Researcher: This site asks a binder to cover exposed aromatic and aliphatic side chains while accommodating charges of both signs around them. The target is a cyclic nucleotide-binding domain-containing protein, and the binder is a nanobody.

Target sequence: MDLLEIFSDSEDLVDFPAGSVIITEGQEGDLMYVVMDGEAVISLKEKELATAGPGEIIGEMALINSEIRSATVTARTDCTLAQIDQKSFESLLRYVPDFSMHVMNVLANRLQTAYDLIE

Starting nanobody: EVQLVESGGGLVQPGGSLRLSCAASGFIGEYDVDSWVRQAPGKGLEWVAVIVWRSGVIDYVDSVKGRFTISRDNAKKSLYLQMNSLRAEDTAVYYCARASLQDFIAGRIEKSVRGQGTLVTVSS

The two are predicted to dock like this:
Amino acid sequence: MDLLEIFSDSEDLVDFPAGSVIITEGQEGDLMYVVMDGEAVISLKEKELATAGPGEIIGEMALINSEIRSATVTARTDCTLAQIDQKSFESLLRYVPDFSMHVMNVLANRLQTAYDLIE
Amino acid sequence: EVQLVESGGGLVQPGGSLRLSCAASGFIGEYDVDSWVRQAPGKGLEWVAVIVWRSGVIDYVDSVKGRFTISRDNAKKSLYLQMNSLRAEDTAVYYCARASLQDFIAGRIEKSVRGQGTLVTVSS
Repeated sequence: MDLLEIFSDSEDLVDFPAGSVIITEGQEGDLMYVVMDGEAVISLKEKELATAGPGEIIGEMALINSEIRSATVTARTDCTLAQIDQKSFESLLRYVPDFSMHVMNVLANRLQTAYDLIE
Repeated sequence: EVQLVESGGGLVQPGGSLRLSCAASGFIGEYDVDSWVRQAPGKGLEWVAVIVWRSGVIDYVDSVKGRFTISRDNAKKSLYLQMNSLRAEDTAVYYCARASLQDFIAGRIEKSVRGQGTLVTVSS
């Protein structure tokens, strides 16, 4: 399953310069993103939880269980992101069967990293 | 380039059957979607049946579920639509179409590559 290939010709790309905030924890959100180029940092209360590079997703939690951002995402480098709304998210789940497992693996890995930071 | 040529349309009575064929050539990406799209008189384009190339996932518009079957023959590079239990509201020009998954998901049916179409008329 290759999100870079799926979104290679996307008309919904947006750029974020290095250092800019892509997602702010606690705010409402209705989009998730695929990192097409660059690297983003996922953090909560200023503590780094994970990074996302090309082909990886950010902001998916707001589409899964609530519209509230659970973490802050900041561009570490200049980033190009593909935007995914709720309809597109649901269609990916339906038409790309591997997408569900991909999202679950991302969540599991980020959860494990968060546990490791508690200790 | 992608080239699509539809055939098999015609006049049929309600309750009848037709089988549409599509000869396809050109590049197909792993996440491309092959589909049948129709345009009823005075209406816009509508997705009827879809198959995602790599995954083989098939879907239909609700009005044709249980009556229409999409299939493909990869060796012959052909797409088919078996239409059974035809109704007057199925009257339309039917197109074989190819689109990126992204365009299909976003509902951008106008960005699909389509052939010239084949007319299906369901009338007594």

How do they meet?

Modeller: Every structure and change in binding here is computed, not measured. With each chain numbered sequentially, the binder's Val52, Val57 and Asp59 in CDR2 and Phe104 in CDR3 gather around the target's helical Tyr95. CDR1 and other CDR3 residues meet the target's acidic N-terminal stretch.

Researcher: Tell me plainly whether Asp59Arg is predicted to help or harm binding.

Modeller: It harms it. Asp59 forms a salt bridge with target Arg94 and a hydrogen bond to Tyr95. The new arginine cannot be placed reliably, so repulsion from Arg94 is only a plausible explanation.

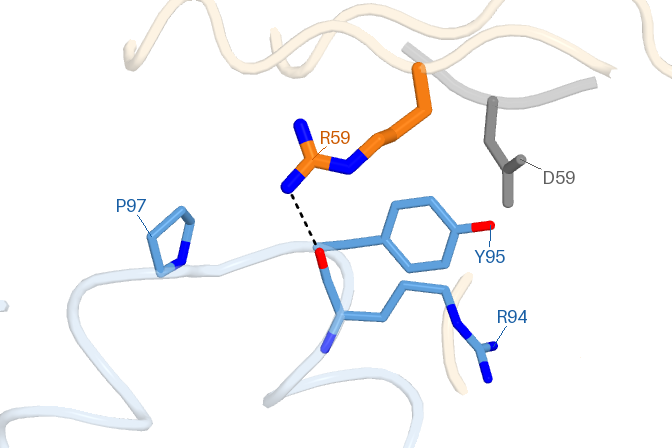
Asp59Arg, with the old side chain gray, the new one orange, and target Arg94, Tyr95 and Pro97 blue. Each close-up shows one of several predicted models, with close polar atoms joined by dashes; only those that persist from model to model count as bonds in the text.

Researcher: How does Phe104His affect the computed thermodynamic favourability of binding?

Modeller: It is essentially unaffected. Histidine keeps a ring against target Tyr95 and adds a hydrogen bond to it, with no evident net benefit. Phe104 stays.

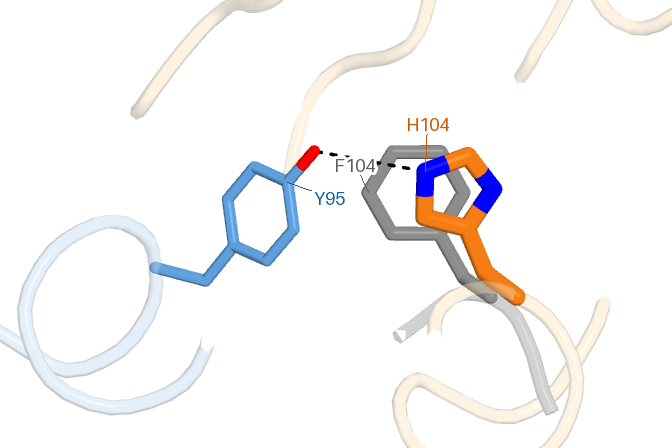
Phe104His beside target Tyr95.

Researcher: Is the nanobody expected to bind better with Val52Ala?

Modeller: No, about the same. Alanine hardly reaches target Tyr95, which valine rests against. New contacts may compensate, including a hydrogen bond from the backbone of binder Ile58 to target Arg94.

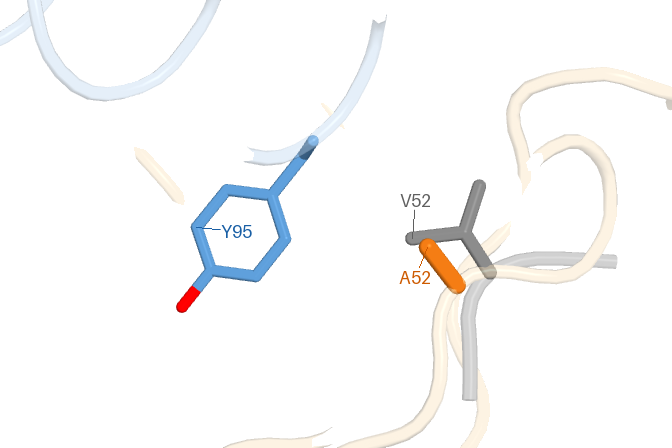
Val52Ala beside target Tyr95.

Researcher: Does Val52Ile help or harm predicted binding?

Modeller: Neither, really. Isoleucine leans on target Tyr95 as valine does, so this position seems tolerant of modest size changes. Valine remains.

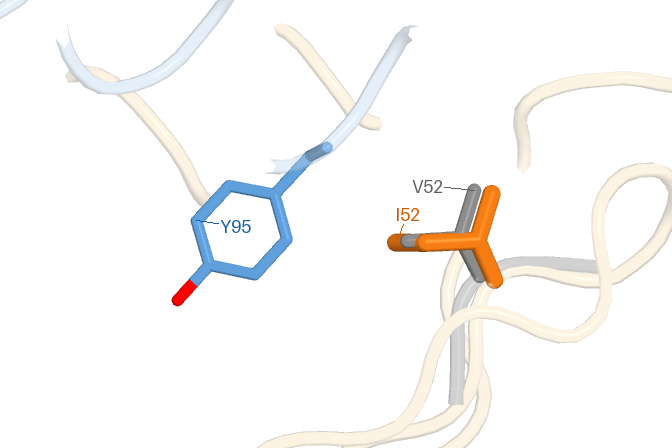
Val52Ile beside target Tyr95.

Researcher: What does Arg108His, in CDR3, do to the modelled favourability of binding?

Modeller: It hardly moves. Arginine only grazes target Glu11 and Asp12 here, and histidine grazes Glu11, so there seems little to lose. Arg108 stays.

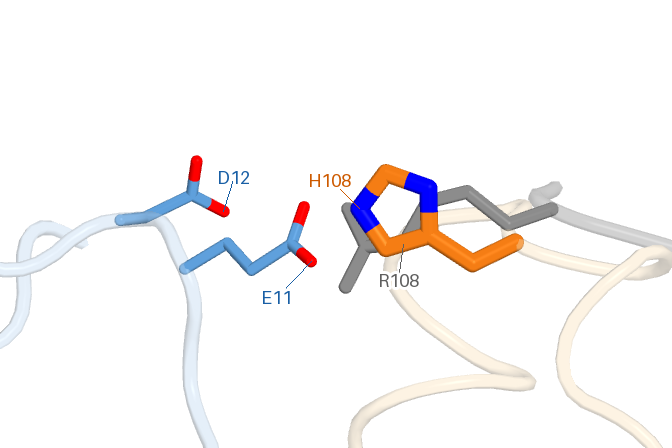
Arg108His with target Glu11 and Asp12.

Researcher: Is predicted binding better with Lys111Tyr, also in CDR3?

Modeller: No, much the same. A salt bridge to target Glu11 gives way to a hydrogen bond and packing against that residue, apparently an even trade. The parent sequence is still the starting one.

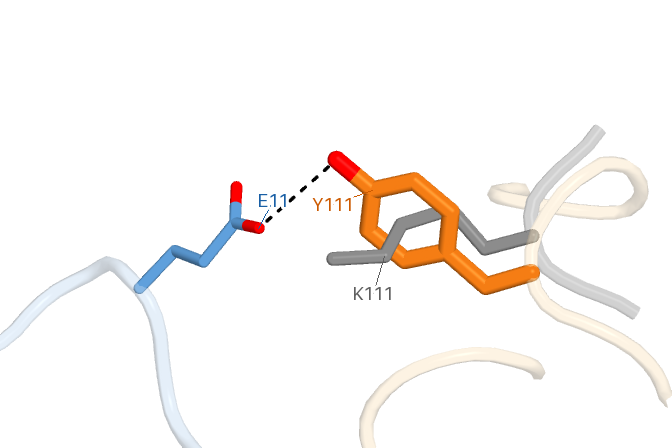
Lys111Tyr with target Glu11.

Researcher: Tell me whether Gln102Ala, in CDR3, helps or harms modelled binding.

Modeller: It helps, and joins the parent sequence. Glutamine touches target Phe7 and Ser10. Alanine keeps only Phe7, which binder Ile105 now reaches too. A small nonpolar residue may let the loop settle against that ring.

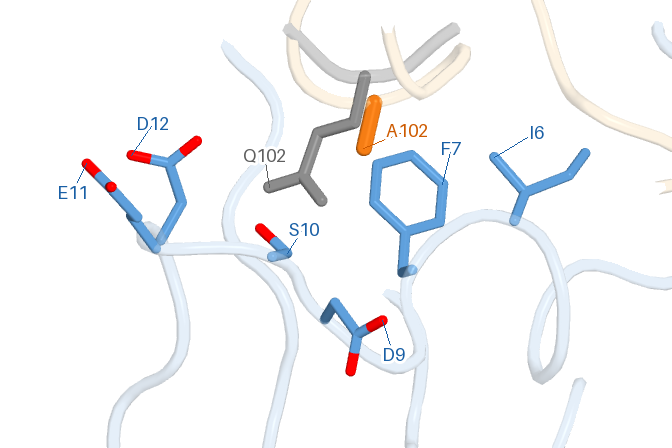
Gln102Ala with target residues including Phe7 and Ser10.

Researcher: How is the predicted favourability of binding affected by Phe104Asn?

Modeller: It goes down sharply. Asparagine scarcely meets target Tyr95, where phenylalanine lies against it. Binder Val50 and Leu101 gain contact with the tyrosine, but apparently cannot replace the lost ring.

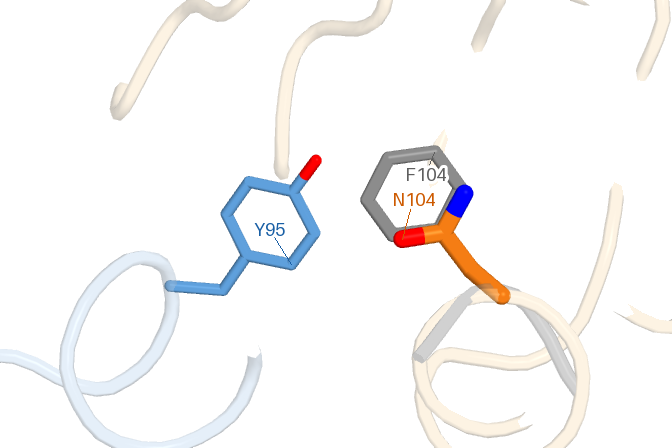
Phe104Asn beside target Tyr95.

Researcher: Is this parent sequence expected to bind better with Asp59Arg?

Modeller: No, worse. In this trial arginine does rest on target Tyr95, but the hydrogen bond to it and the salt bridge with Arg94 are gone. A positive charge near Arg94 probably adds to the cost.

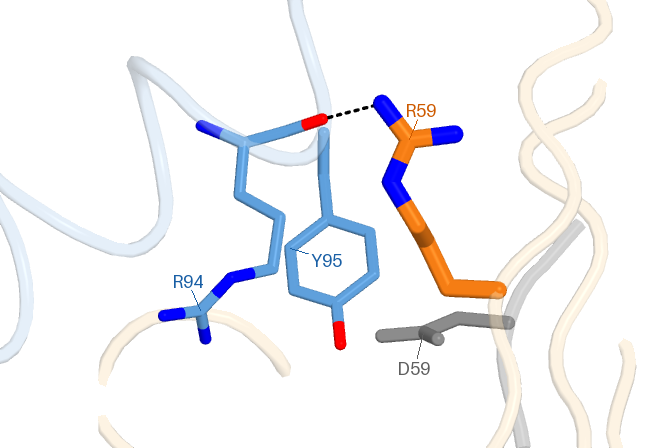
Asp59Arg with target Arg94 and Tyr95.

Researcher: Does Arg108Asn help or harm computed binding?

Modeller: It harms it. In the current parent sequence, Arg108 lies against target Glu11 and forms a salt bridge with Asp12, whereas asparagine makes no lasting contact. The earlier histidine replaced an arginine that was scarcely engaged, which may explain the difference.

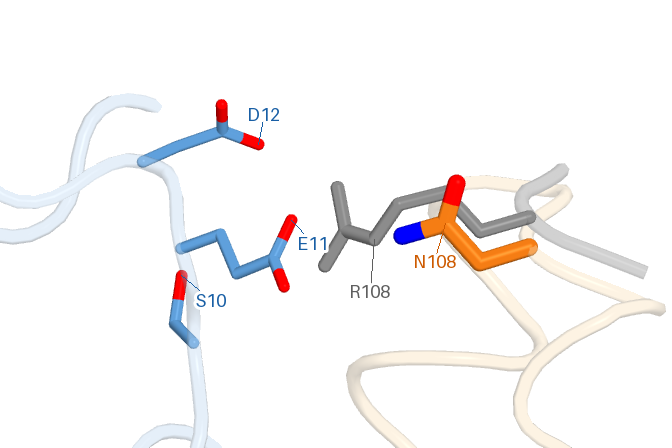
Arg108Asn with target Ser10, Glu11 and Asp12.

Researcher: What happens to the predicted favourability of binding with Trp53Leu, in CDR2?

Modeller: It goes up, and the mutation is carried forward. Neither residue holds a contact with the target. Binder Ile105 gains packing with target Ser88 and loses it with Phe7, but that does not clearly explain the gain.

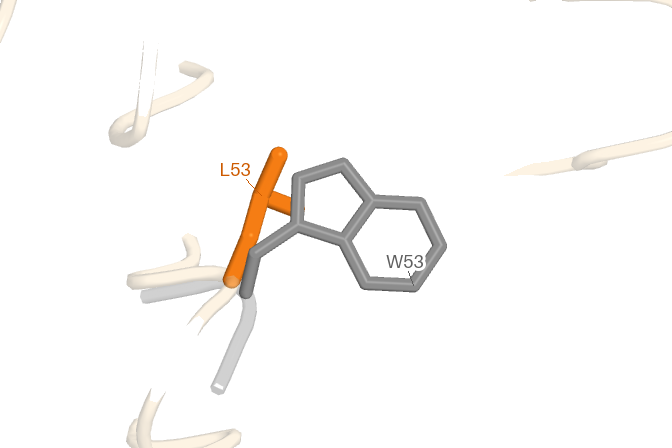
Trp53Leu, with no target residue near enough to draw.

Researcher: Does the nanobody bind better with Lys111Arg, according to the predictions?

Modeller: No, about the same. Both cations sit against target Glu11 and form a salt bridge with it. Lysine stays.

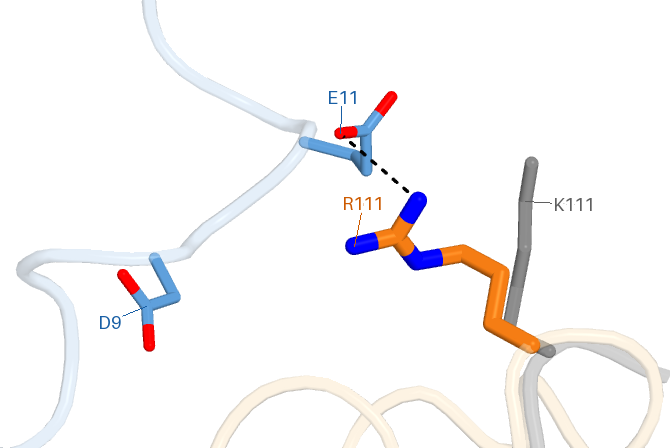
Lys111Arg with target Asp9 and Glu11.

Researcher: Plainly, does Phe104Ile help or harm predicted binding?

Modeller: It harms it. Isoleucine still touches target Tyr95, but binder Ser55 loses its hydrogen bond to that residue's backbone. With histidine tolerated and asparagine very costly, I infer that a flat ring matters more than hydrophobicity alone.

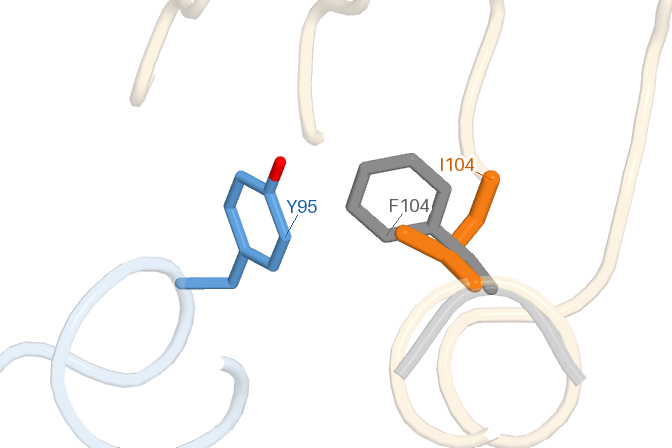
Phe104Ile beside target Tyr95.

Researcher: How does Asp34Leu, in CDR1, affect the computed favourability of binding?

Modeller: It is practically unchanged. Neither side chain engages the target consistently, and the mutation is not kept.

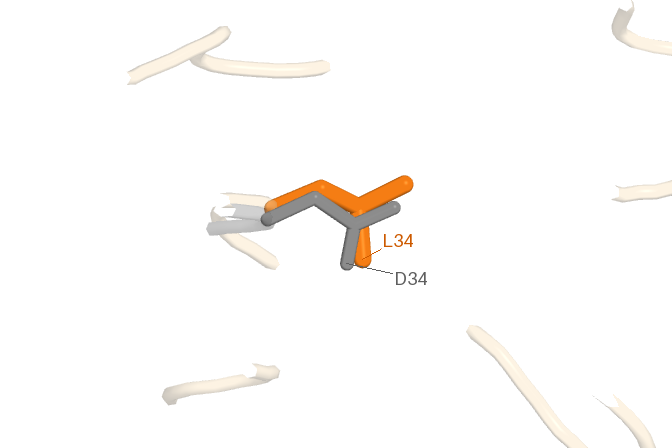
Asp34Leu, with no target residue near enough to draw.

Researcher: Is modelled binding better with Arg54Val, in CDR2?

Modeller: Yes, better, and it enters the parent sequence. Arginine's salt bridge to target Glu5 disappears, and valine has no stable contact of its own. However, binder Tyr31 gains packing with target Asp2 and a hydrogen bond to its backbone, while binder Ile105 regains target Phe7. The benefit may therefore be indirect.

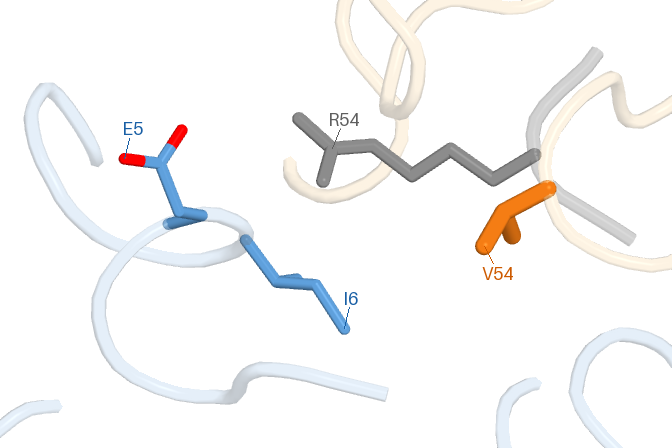
Arg54Val with target Glu5 and Ile6.

Researcher: On this parent sequence, does Lys111Arg help or harm predicted binding?

Modeller: Neither, really. The packing and salt bridge with target Glu11 persist, and an added contact between binder Ala102 and target Ser10 brings no clear advantage. Lysine remains.

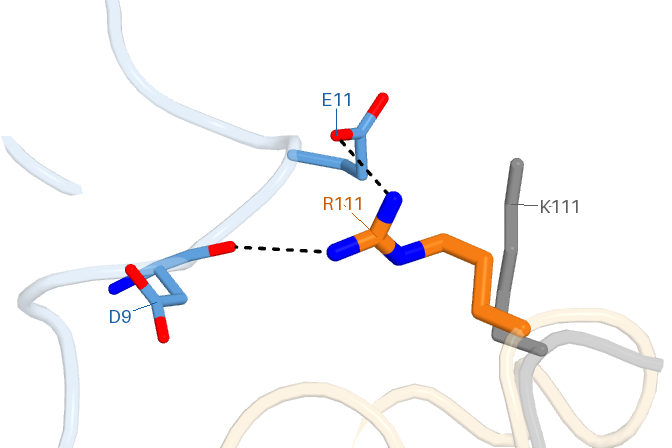
Lys111Arg with target Asp9 and Glu11.

Researcher: How is the expected favourability of binding affected by Asp59Asn?

Modeller: It stays about level, and Asp59 is retained. Asparagine loses the salt bridge with target Arg94 but keeps the hydrogen bond and packing with Tyr95. That suggests arginine's cost here comes from its charge, its bulk or the lost hydrogen bond, more than from the missing salt bridge.

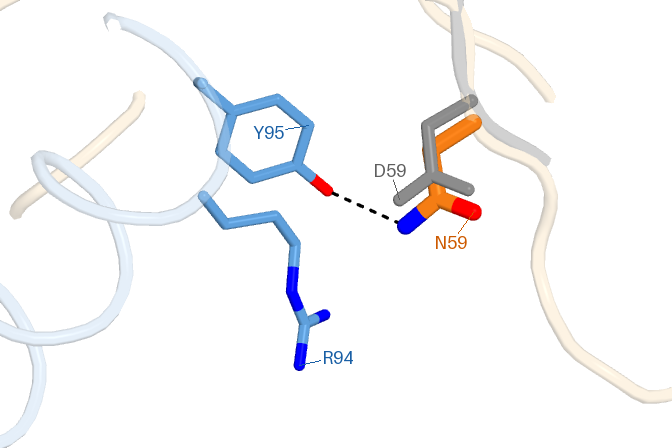
Asp59Asn with target Arg94 and Tyr95.

Researcher: Which variant ranks highest overall?

Modeller: Trp53Leu/Arg54Val/Gln102Ala, which is predicted to bind far better than the start and has a confidently modelled interface.

Its sequence: EVQLVESGGGLVQPGGSLRLSCAASGFIGEYDVDSWVRQAPGKGLEWVAVIVLVSGVIDYVDSVKGRFTISRDNAKKSLYLQMNSLRAEDTAVYYCARASLADFIAGRIEKSVRGQGTLVTVSS

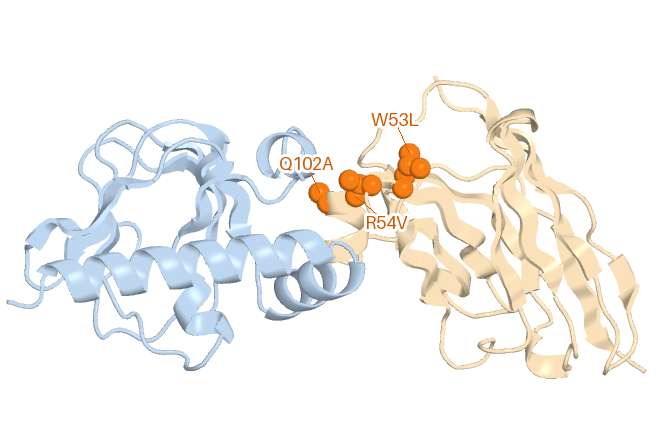
The whole final complex, with the target pale blue, the binder pale orange and the Trp53Leu/Arg54Val/Gln102Ala side chains as orange spheres.

Researcher: What does this target want from a binder?

Modeller: The predictions favour enclosing target Tyr95, with an aromatic ring at binder position 104 and a short hydrogen-bonding side chain, aspartate or asparagine, at 59. Binder Val52, Ser55 and Val57 complete that surround, and position 52 also accepts alanine or isoleucine.

Along the target's N-terminal stretch, they favour a small residue at binder position 102, sharing target Phe7 with binder Ile105, while binder Tyr31 and Leu101 cover target Ile6. Binder Arg108 pairs with target Asp12, and lysine, arginine or tyrosine at 111 can serve target Glu11. At binder positions 53 and 54, leucine and valine are preferred to tryptophan and arginine, for reasons direct contacts leave unclear.

The predictions argue against giving up the ring at 104, placing arginine at 59, or shortening an engaged Arg108 to asparagine.